Target sequence: MGSSTASTPVGEIERSVLATYATYLADFQRFDPDATAGHFVAPLCRVSKGDPGTFATDTEIRAWLAATWEGMAARRYGGASTTSRTVTVLDPRTVLLRARGTRHDLSGAPLEDFDVLYLLVRTDDRDPWRIAVVTSVDPAGVT

Starting binder sequence: SVEEFIDEEVVDVALQFAEAAAKGVTMFLAALLNNLPPDKKKELQKILAKADDKQMAELVKRIMERVKEKRAQQ

Folding the sequences together gives this model.
Amino acid sequence: MGSSTASTPVGEIERSVLATYATYLADFQRFDPDATAGHFVAPLCRVSKGDPGTFATDTEIRAWLAATWEGMAARRYGGASTTSRTVTVLDPRTVLLRARGTRHDLSGAPLEDFDVLYLLVRTDDRDPWRIAVVTSVDPAGVT
Amino acid sequence: SVEEFIDEEVVDVALQFAEAAAKGVTMFLAALLNNLPPDKKKELQKILAKADDKQMAELVKRIMERVKEKRAQQ
Repeated sequence: MGSSTASTPVGEIERSVLATYATYLADFQRFDPDATAGHFVAPLCRVSKGDPGTFATDTEIRAWLAATWEGMAARRYGGASTTSRTVTVLDPRTVLLRARGTRHDLSGAPLEDFDVLYLLVRTDDRDPWRIAVVTSVDPAGVT
Repeated sequence: SVEEFIDEEVVDVALQFAEAAAKGVTMFLAALLNNLPPDKKKELQKILAKADDKQMAELVKRIMERVKEKRAQQ
């Protein structure tokens, strides 16, 4: 009944975030629109190299996912290898996740590197994490 | 060969993603790649490295024929 019941350990938060991310990736990589859309909060903010976009509704998020998957299919996307996952816990309900890796085509040849920052939130300590902001970053542009 | 690649193990995995074939050849193959064991994944990657769009579509057709046959026997 001590401090462990009064607060959530950082390690437990990090573990739950990483488990959520693994589930999100699995849903995304099998192109399941219902399961994948469920990982986001509406409204969702997407920022890519200073190009902000917002998706006010679940319908808009699903349209964005479909367009994303169509674009990936045109490039013969075959999967991704995540090489780094960094979790920064800001409070028990607010976390930053930075994921880096490489996307590959159907043959396993590299298509591009990715470096994405996610802001994950939850309304209660036992609720699932959801993505409120997704930002692609390009650290190679900063010397 | 393609015929040797499409064994019972590949068909069992492909059964899980039968609906993905309707979404397109690339999406089905990507889903299949990400759910095959490592040795089969590498084998499929080698096949796809040499395949054009027609050959990829034909591969999916052959896999789905085996999936339908397996469903009919269940």

The target is a DUF6841 domain-containing protein from an unclassified Pseudonocardia, and the sequence may be just one domain of it. The binder is a helical minibinder of 74 residues. Nothing here has been measured: the structures and the effects on binding are all computed predictions.

The site on the target includes a stretch from Q29 to P33, a helix carrying W69, E70 and A73, a run from R76 to G79, and a loop holding L106, S107 and G108.

In the starting design, binder helix 1 rests F17 against target R30, and its K23 hydrogen-bonds to the backbone of target F31. Helix 2 supplies T26, M27, L29, A30, L33 and N34, which between them reach target F31, W69, A73, R76, G78 and L106. Binder Q45 and L48 in helix 3 meet the target's L106 loop. Binder A51, in the loop that follows, and D53, in helix 4, make polar contacts with target R76, while binder M56 lies against target L106. Each round changes the parent, meaning the best design so far.

## Round 1: L29→F

With L29→F in place, the binder is predicted to hold the target about as before. Binder L29, in helix 2, lies against target L106, and the phenylalanine does the same. Elsewhere, the hydrogen bonds from binder N34 and A51 disappear, as does the contact of binder M56 with target L106. The position seems to tolerate a larger hydrophobic group, but the ring finds no new partner. The parent stays.

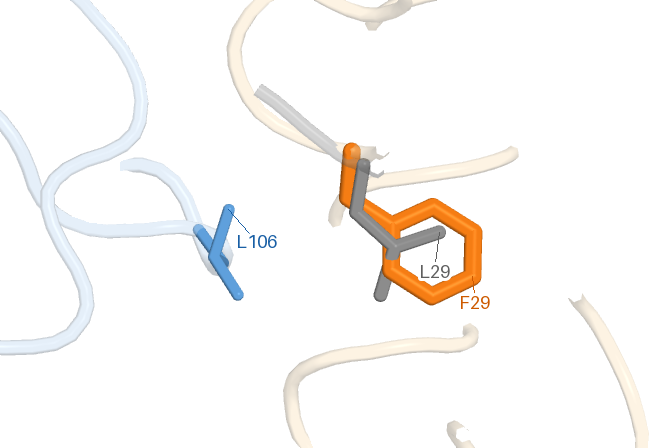
L29→F beside target L106, with the old side chain in gray, the new one in orange and target residues in blue. Dashes in these pictures mark polar contacts in a single prediction; the text follows the consensus of the predictions, so the two can differ.

## Round 2: L48→F

In terms of predicted binding, the L48→F variant is impaired. Binder L48, in helix 3, also touches target L106. F48 keeps that contact, adds target S107 and hydrogen-bonds through its backbone to target R76. Across the interface, however, binder K23 loses its bond to the target F31 backbone. The bulkier ring may shift the binder enough to cost more than it gains locally. L48 is kept.

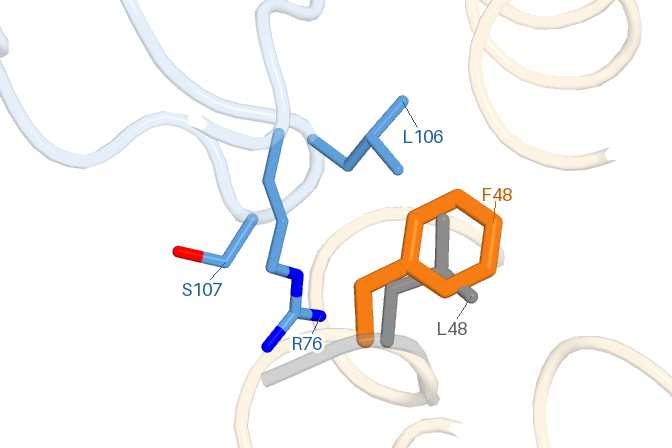
L48→F with target R76, L106 and S107.

## Round 3: L33→F

Putting L33→F into the binder makes predicted affinity fall sharply. The leucine, in helix 2, is another of the side chains gathered around target L106. With phenylalanine the binder cannot be placed reliably, so there are no new contacts to read. A plausible inference is that this spot has too little room for a rigid aromatic ring. The change is dropped.

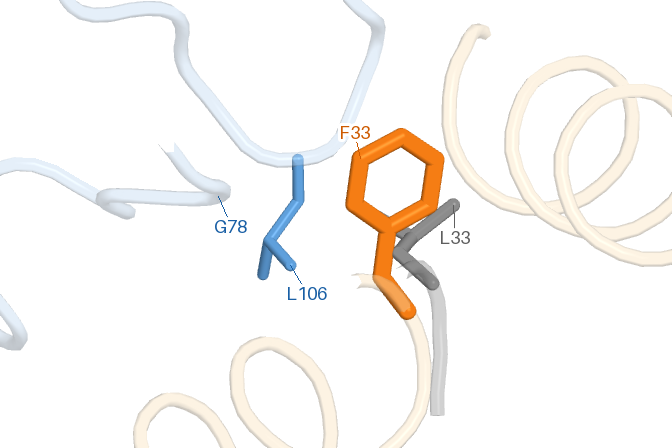
L33→F with target G78 and L106.

## Round 4: K23→R and Q45→L

For K23→R with Q45→L, predicted binding moves steeply downward. In the parent, binder K23 hydrogen-bonds to the target F31 backbone, and binder Q45 lies against target S107 and G108. The variant has no dependable docked position. Arginine alters the size and geometry of the hydrogen-bond donor, and leucine puts a nonpolar group against a fairly polar piece of loop. Either could be responsible, and neither is carried forward.

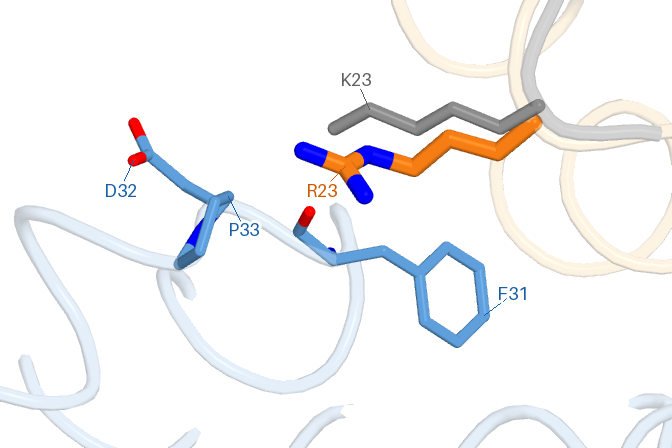
K23→R with target F31, D32 and P33.

## Round 5: A49→T

According to the prediction, A49→T decreases binding to the target. Binder A49, in helix 3, only grazes target S107, and threonine does no more. The contacts do not explain the loss, though a β-branched residue generally suits a helix less well than alanine does. A49 remains.

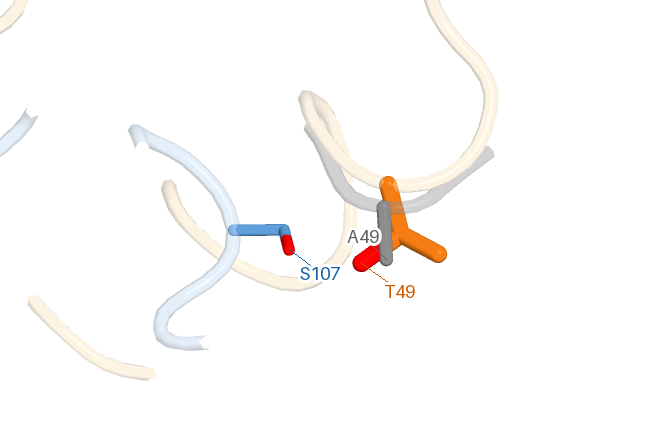
A49→T near target S107.

## Round 6: M27→F and M56→K

Once M27→F and M56→K are introduced, the binder is expected to bind far more loosely. Binder M27, in helix 2, lies across target F31 and W69, and binder M56, in helix 4, touches target L106. The variant's placement is too uncertain to assign contacts. A stiff ring may fit between the target aromatics less easily than flexible methionine, and lysine brings a positive charge close to target L106 and R76. The two effects cannot be separated, and the parent stands.

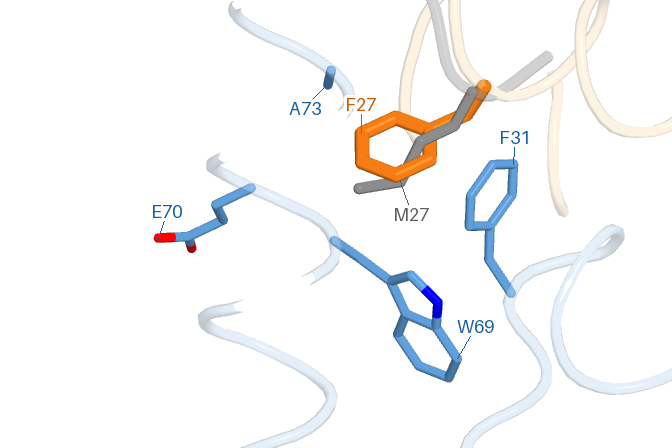
M27→F with target F31, W69, E70 and A73.

## Round 7: T26→V and M56→R

The variant with T26→V and M56→R has weaker modelled binding. Binder T26, in helix 2, sits among target A73, R76 and L106, the last of which it shares with binder M56. Again no trustworthy complex emerges. Valine removes a hydroxyl while keeping the shape, whereas arginine adds both bulk and charge, but this round alone cannot assign the loss. The pair is not kept.

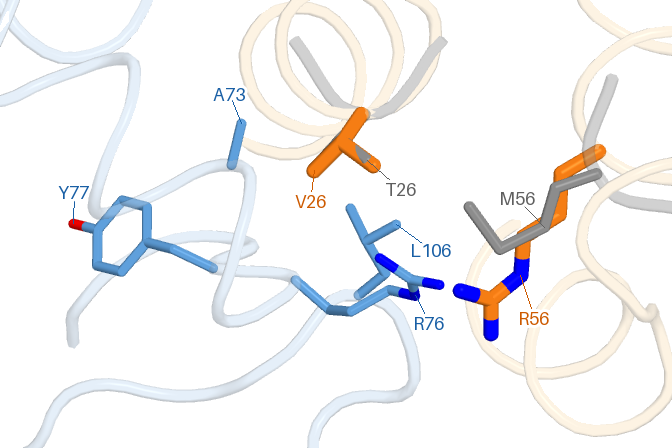
T26→V and M56→R with target A73, R76, Y77 and L106.

## Round 8: T26→V

When T26→V goes in alone, predicted affinity rises. Valine touches the same target residues as threonine: A73, R76 and L106. Replacing the hydroxyl with a methyl probably suits the nonpolar surface offered by the alanine, the leucine and the arginine's carbon chain. Nearby, binder M27 gains contact with target A73, and binder A31 with target R30 and F31, suggesting that helix 2 settles closer.

This result also points to M56→R as the liability in round 7. The V26 design becomes the parent.

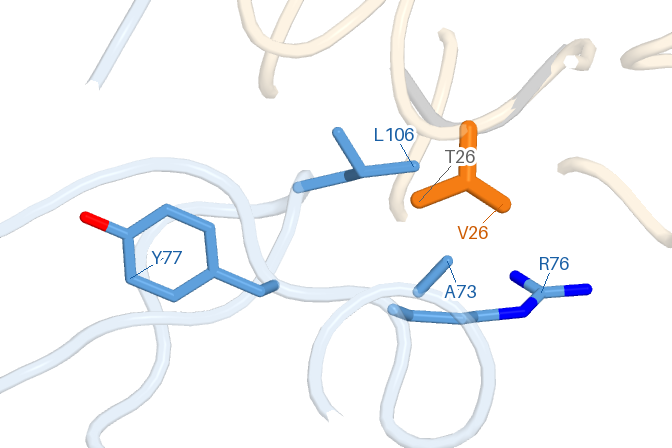
T26→V with target A73, R76, Y77 and L106.

## Round 9: A51→T

A51→T moves predicted binding in no clear direction. In this parent, binder A51, in the loop between helices 3 and 4, makes only glancing contact with target R76, and so does threonine. The added hydroxyl and methyl appear to have little to work with. The parent is unchanged.

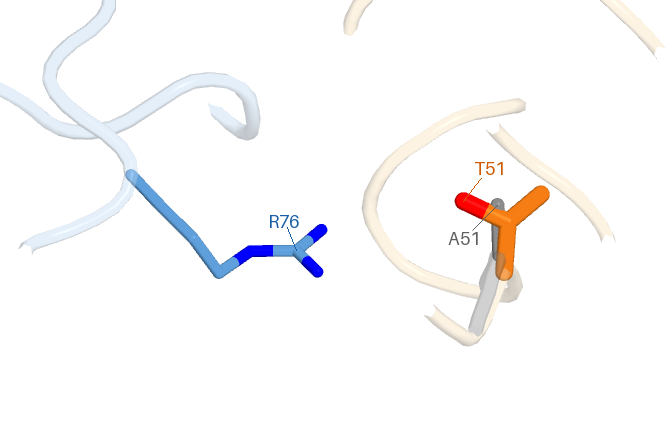
A51→T near target R76.

## Round 10: A20→L and M27→R

By the computed structure, A20→L with M27→R increases binding. Binder A20, in helix 1, hardly reaches target R30, while the longer leucine extends to target F31. At binder position 27, methionine touches target F31, W69, E70 and A73, and arginine retains just F31 and W69. Binder N34 also loses a contact with target Q29.

Arginine's long chain and flat, charged tip can lie well against aromatic rings, and leucine offers target F31 more hydrophobic surface. Either could account for the gain, so neither gets sole credit. Both go into the new parent.

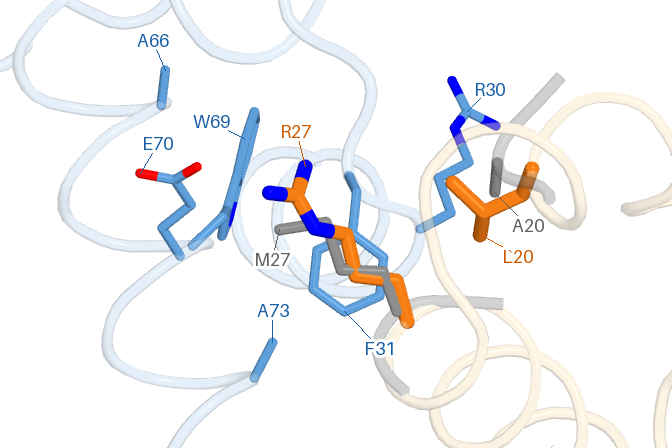
M27→R and A20→L with target R30, F31, A66, W69, E70 and A73.

## Round 11: L20→V

After L20→V, the binder is predicted to bind more tightly. The leucine lies against target F31, whereas valine only brushes target R30 and F31. At the same time, binder K23 regains its hydrogen bond to the target F31 backbone. The shorter side chain may leave room for that bond, which could be worth more than direct contact from position 20. V20 is carried forward with V26 and R27.

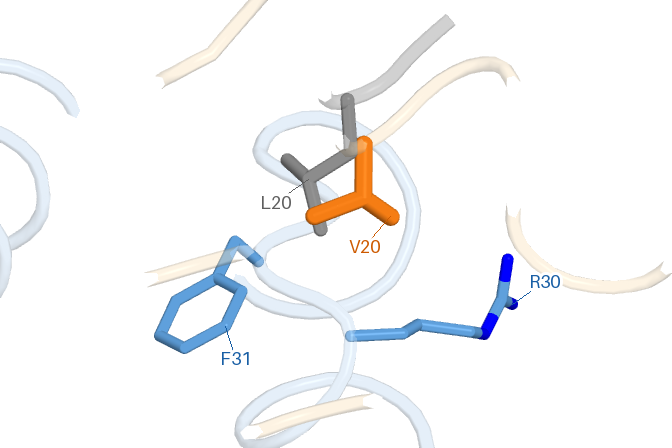
L20→V with target R30 and F31.

## Round 12: A31→H and D52→Y

Predicted binding is severely impaired by A31→H with D52→Y. Both original residues are at the margin of the interface: binder A31, in helix 2, skims target Q29, and binder D52, in the loop, skims target R76. No reliable binding arrangement is found for the variant. The rings may crowd these edges, or removing a negative charge near target R76 may hurt. The cause is unresolved, and both changes are discarded.

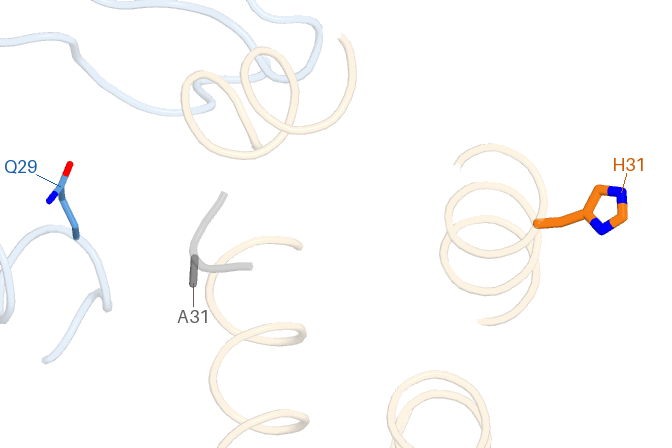
A31→H near target Q29, with the variant laid onto the earlier design's pose.

## Round 13: A30→Y

With A30→Y in the binder, predicted affinity holds about level. Binder A30, in helix 2, touches target F31 and G78. Tyrosine keeps those and spreads to target Q29, M72, Y77 and G79. Helix 1 also engages target R30 through a backbone hydrogen bond from binder Q16, a salt bridge from E19 and contact from V20.

Against this, binder V26 loses touch with target L106. That loss may offset the additions, and the wider footprint brings no clear predicted advantage. A30 stays.

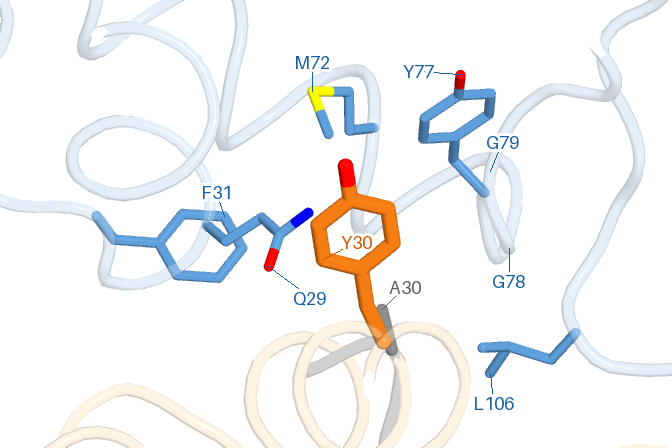
A30→Y with target Q29, F31, M72, Y77, G78, G79 and L106.

## Round 14: D52→E

For D52→E, the computed trend in binding is downward. Both acids make only marginal contact with target R76, and the variant even gains a salt bridge between binder R27 and target E70. The contacts therefore do not account for the result. Aspartate often stabilizes a turn or the start of a helix, so it may be serving the binder's own shape just before helix 4. D52 is retained.

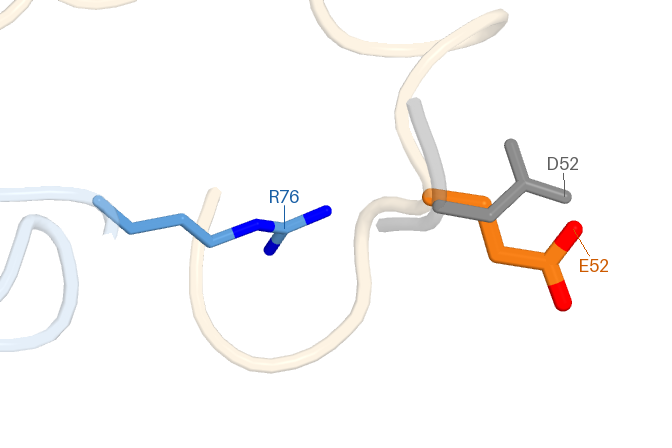
D52→E near target R76.

## Round 15: D53→A

The prediction has D53→A greatly decreasing binding. Binder D53, in helix 4, forms a salt bridge with target R76, while alanine makes no consistent contact with the target. The backbone hydrogen bond from binder A51 to the same arginine goes too. The aspartate probably both pairs with the charge of target R76 and holds it in position for the neighboring loop. D53 stays.

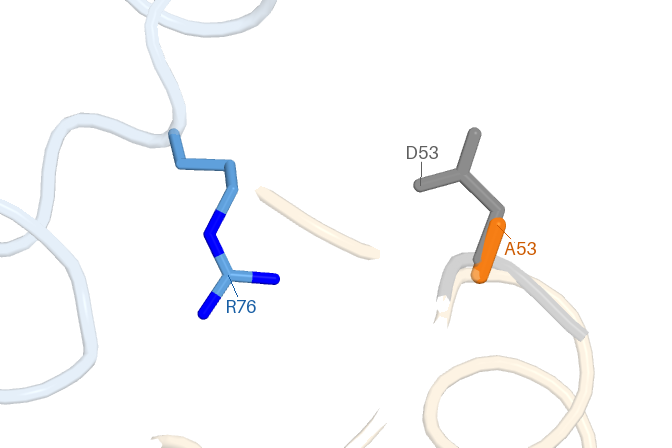
D53→A with target R76.

## Round 16: A51→S

Carrying A51→S, the binder is expected to bind much as before. In the current parent, the backbone of binder A51 hydrogen-bonds to target R76, and serine has no lasting contact with the target. Together with round 9, this suggests that the position accepts several small residues and that its hydrogen bond is dispensable. The large loss in round 15 therefore more likely reflects the salt bridge. The parent is kept.

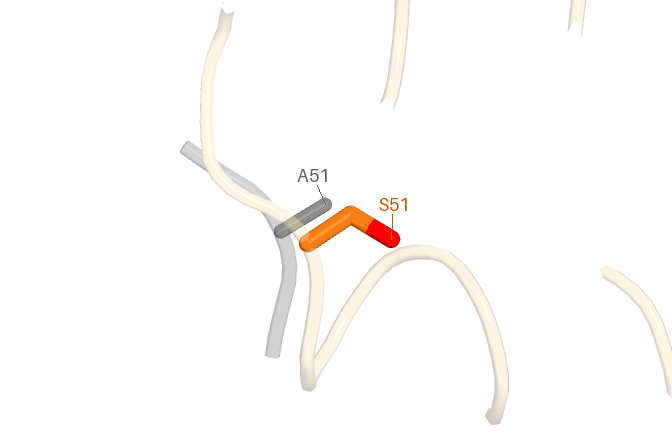
A51→S, with no target residue close enough to be drawn.

## Round 17: R27→E and M56→Q

Modelled binding is impaired in the variant with R27→E and M56→Q. Binder R27 lies against target F31 and W69, and glutamate keeps only F31. Binder M56, which in this parent rests against target R76, gives way to a glutamine that hydrogen-bonds to it. Binder K23 gains contact with the body of target F31, while binder A51 loses its bond to target R76.

Glutamate is shorter than arginine and brings a negative charge near target E70, and glutamine gives up hydrophobic surface. Either could explain the decline, and neither is kept.

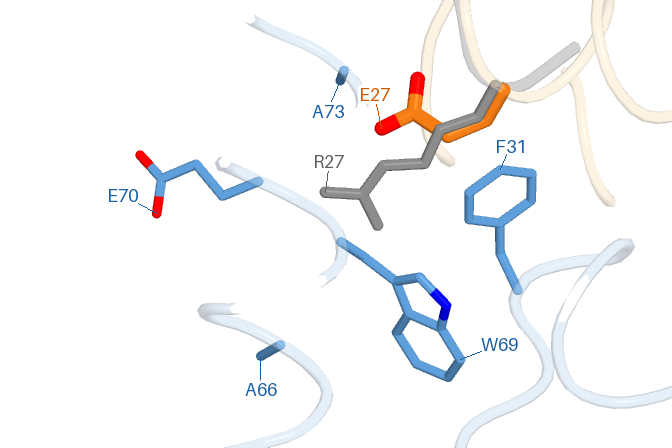
R27→E with target F31, A66, W69, E70 and A73.

## The resulting design

The best design is the parent established in round 11, which differs from the start by A20→V, T26→V and M27→R. It is predicted to bind far better than the starting design, and its interface is modelled with confidence.

Final binder sequence: SVEEFIDEEVVDVALQFAEVAAKGVVRFLAALLNNLPPDKKKELQKILAKADDKQMAELVKRIMERVKEKRAQQ

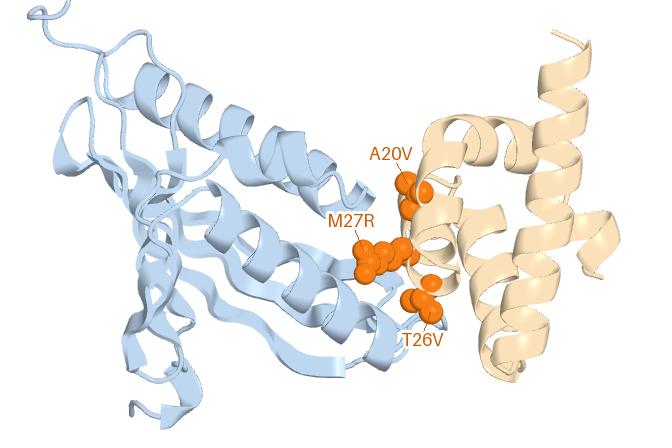
The whole final complex, with the target in pale blue, the binder in pale orange and the side chains that differ from the start as orange spheres.

## What this target wants

The predictions favor a binder that surrounds target L106 with aliphatic side chains and gives target R76 an acidic partner. Binder V26, L29, L33 and L48 supply the first, with valine preferred to threonine at 26. Binder D53 supplies the second. Methionine at binder position 56 also lies against target R76, and every variant with a charged or polar replacement there fares worse, although each carries a second change.

Around target F31 and W69, the predictions favor a long, flexible side chain at binder position 27, with arginine in the best design. At position 20, valine is preferred to leucine, apparently because it lets binder K23 reach the target F31 backbone. Binder F17 against target R30, N34 bonded to the target G78 backbone and Q45 against target S107 complete the interface, though none is varied alone.

The changes to avoid, on these predictions, are removing the acid at binder position 53, placing phenylalanine at 33 or 48, and making even the modest substitutions A49→T and D52→E. Aromatic rings at binder positions 29 and 30 and small polar residues at 51 are tolerated without clear gain. Overall, the predictions favor a close fit with the salt bridge to target R76 intact over extra bulk or a wider spread of contacts.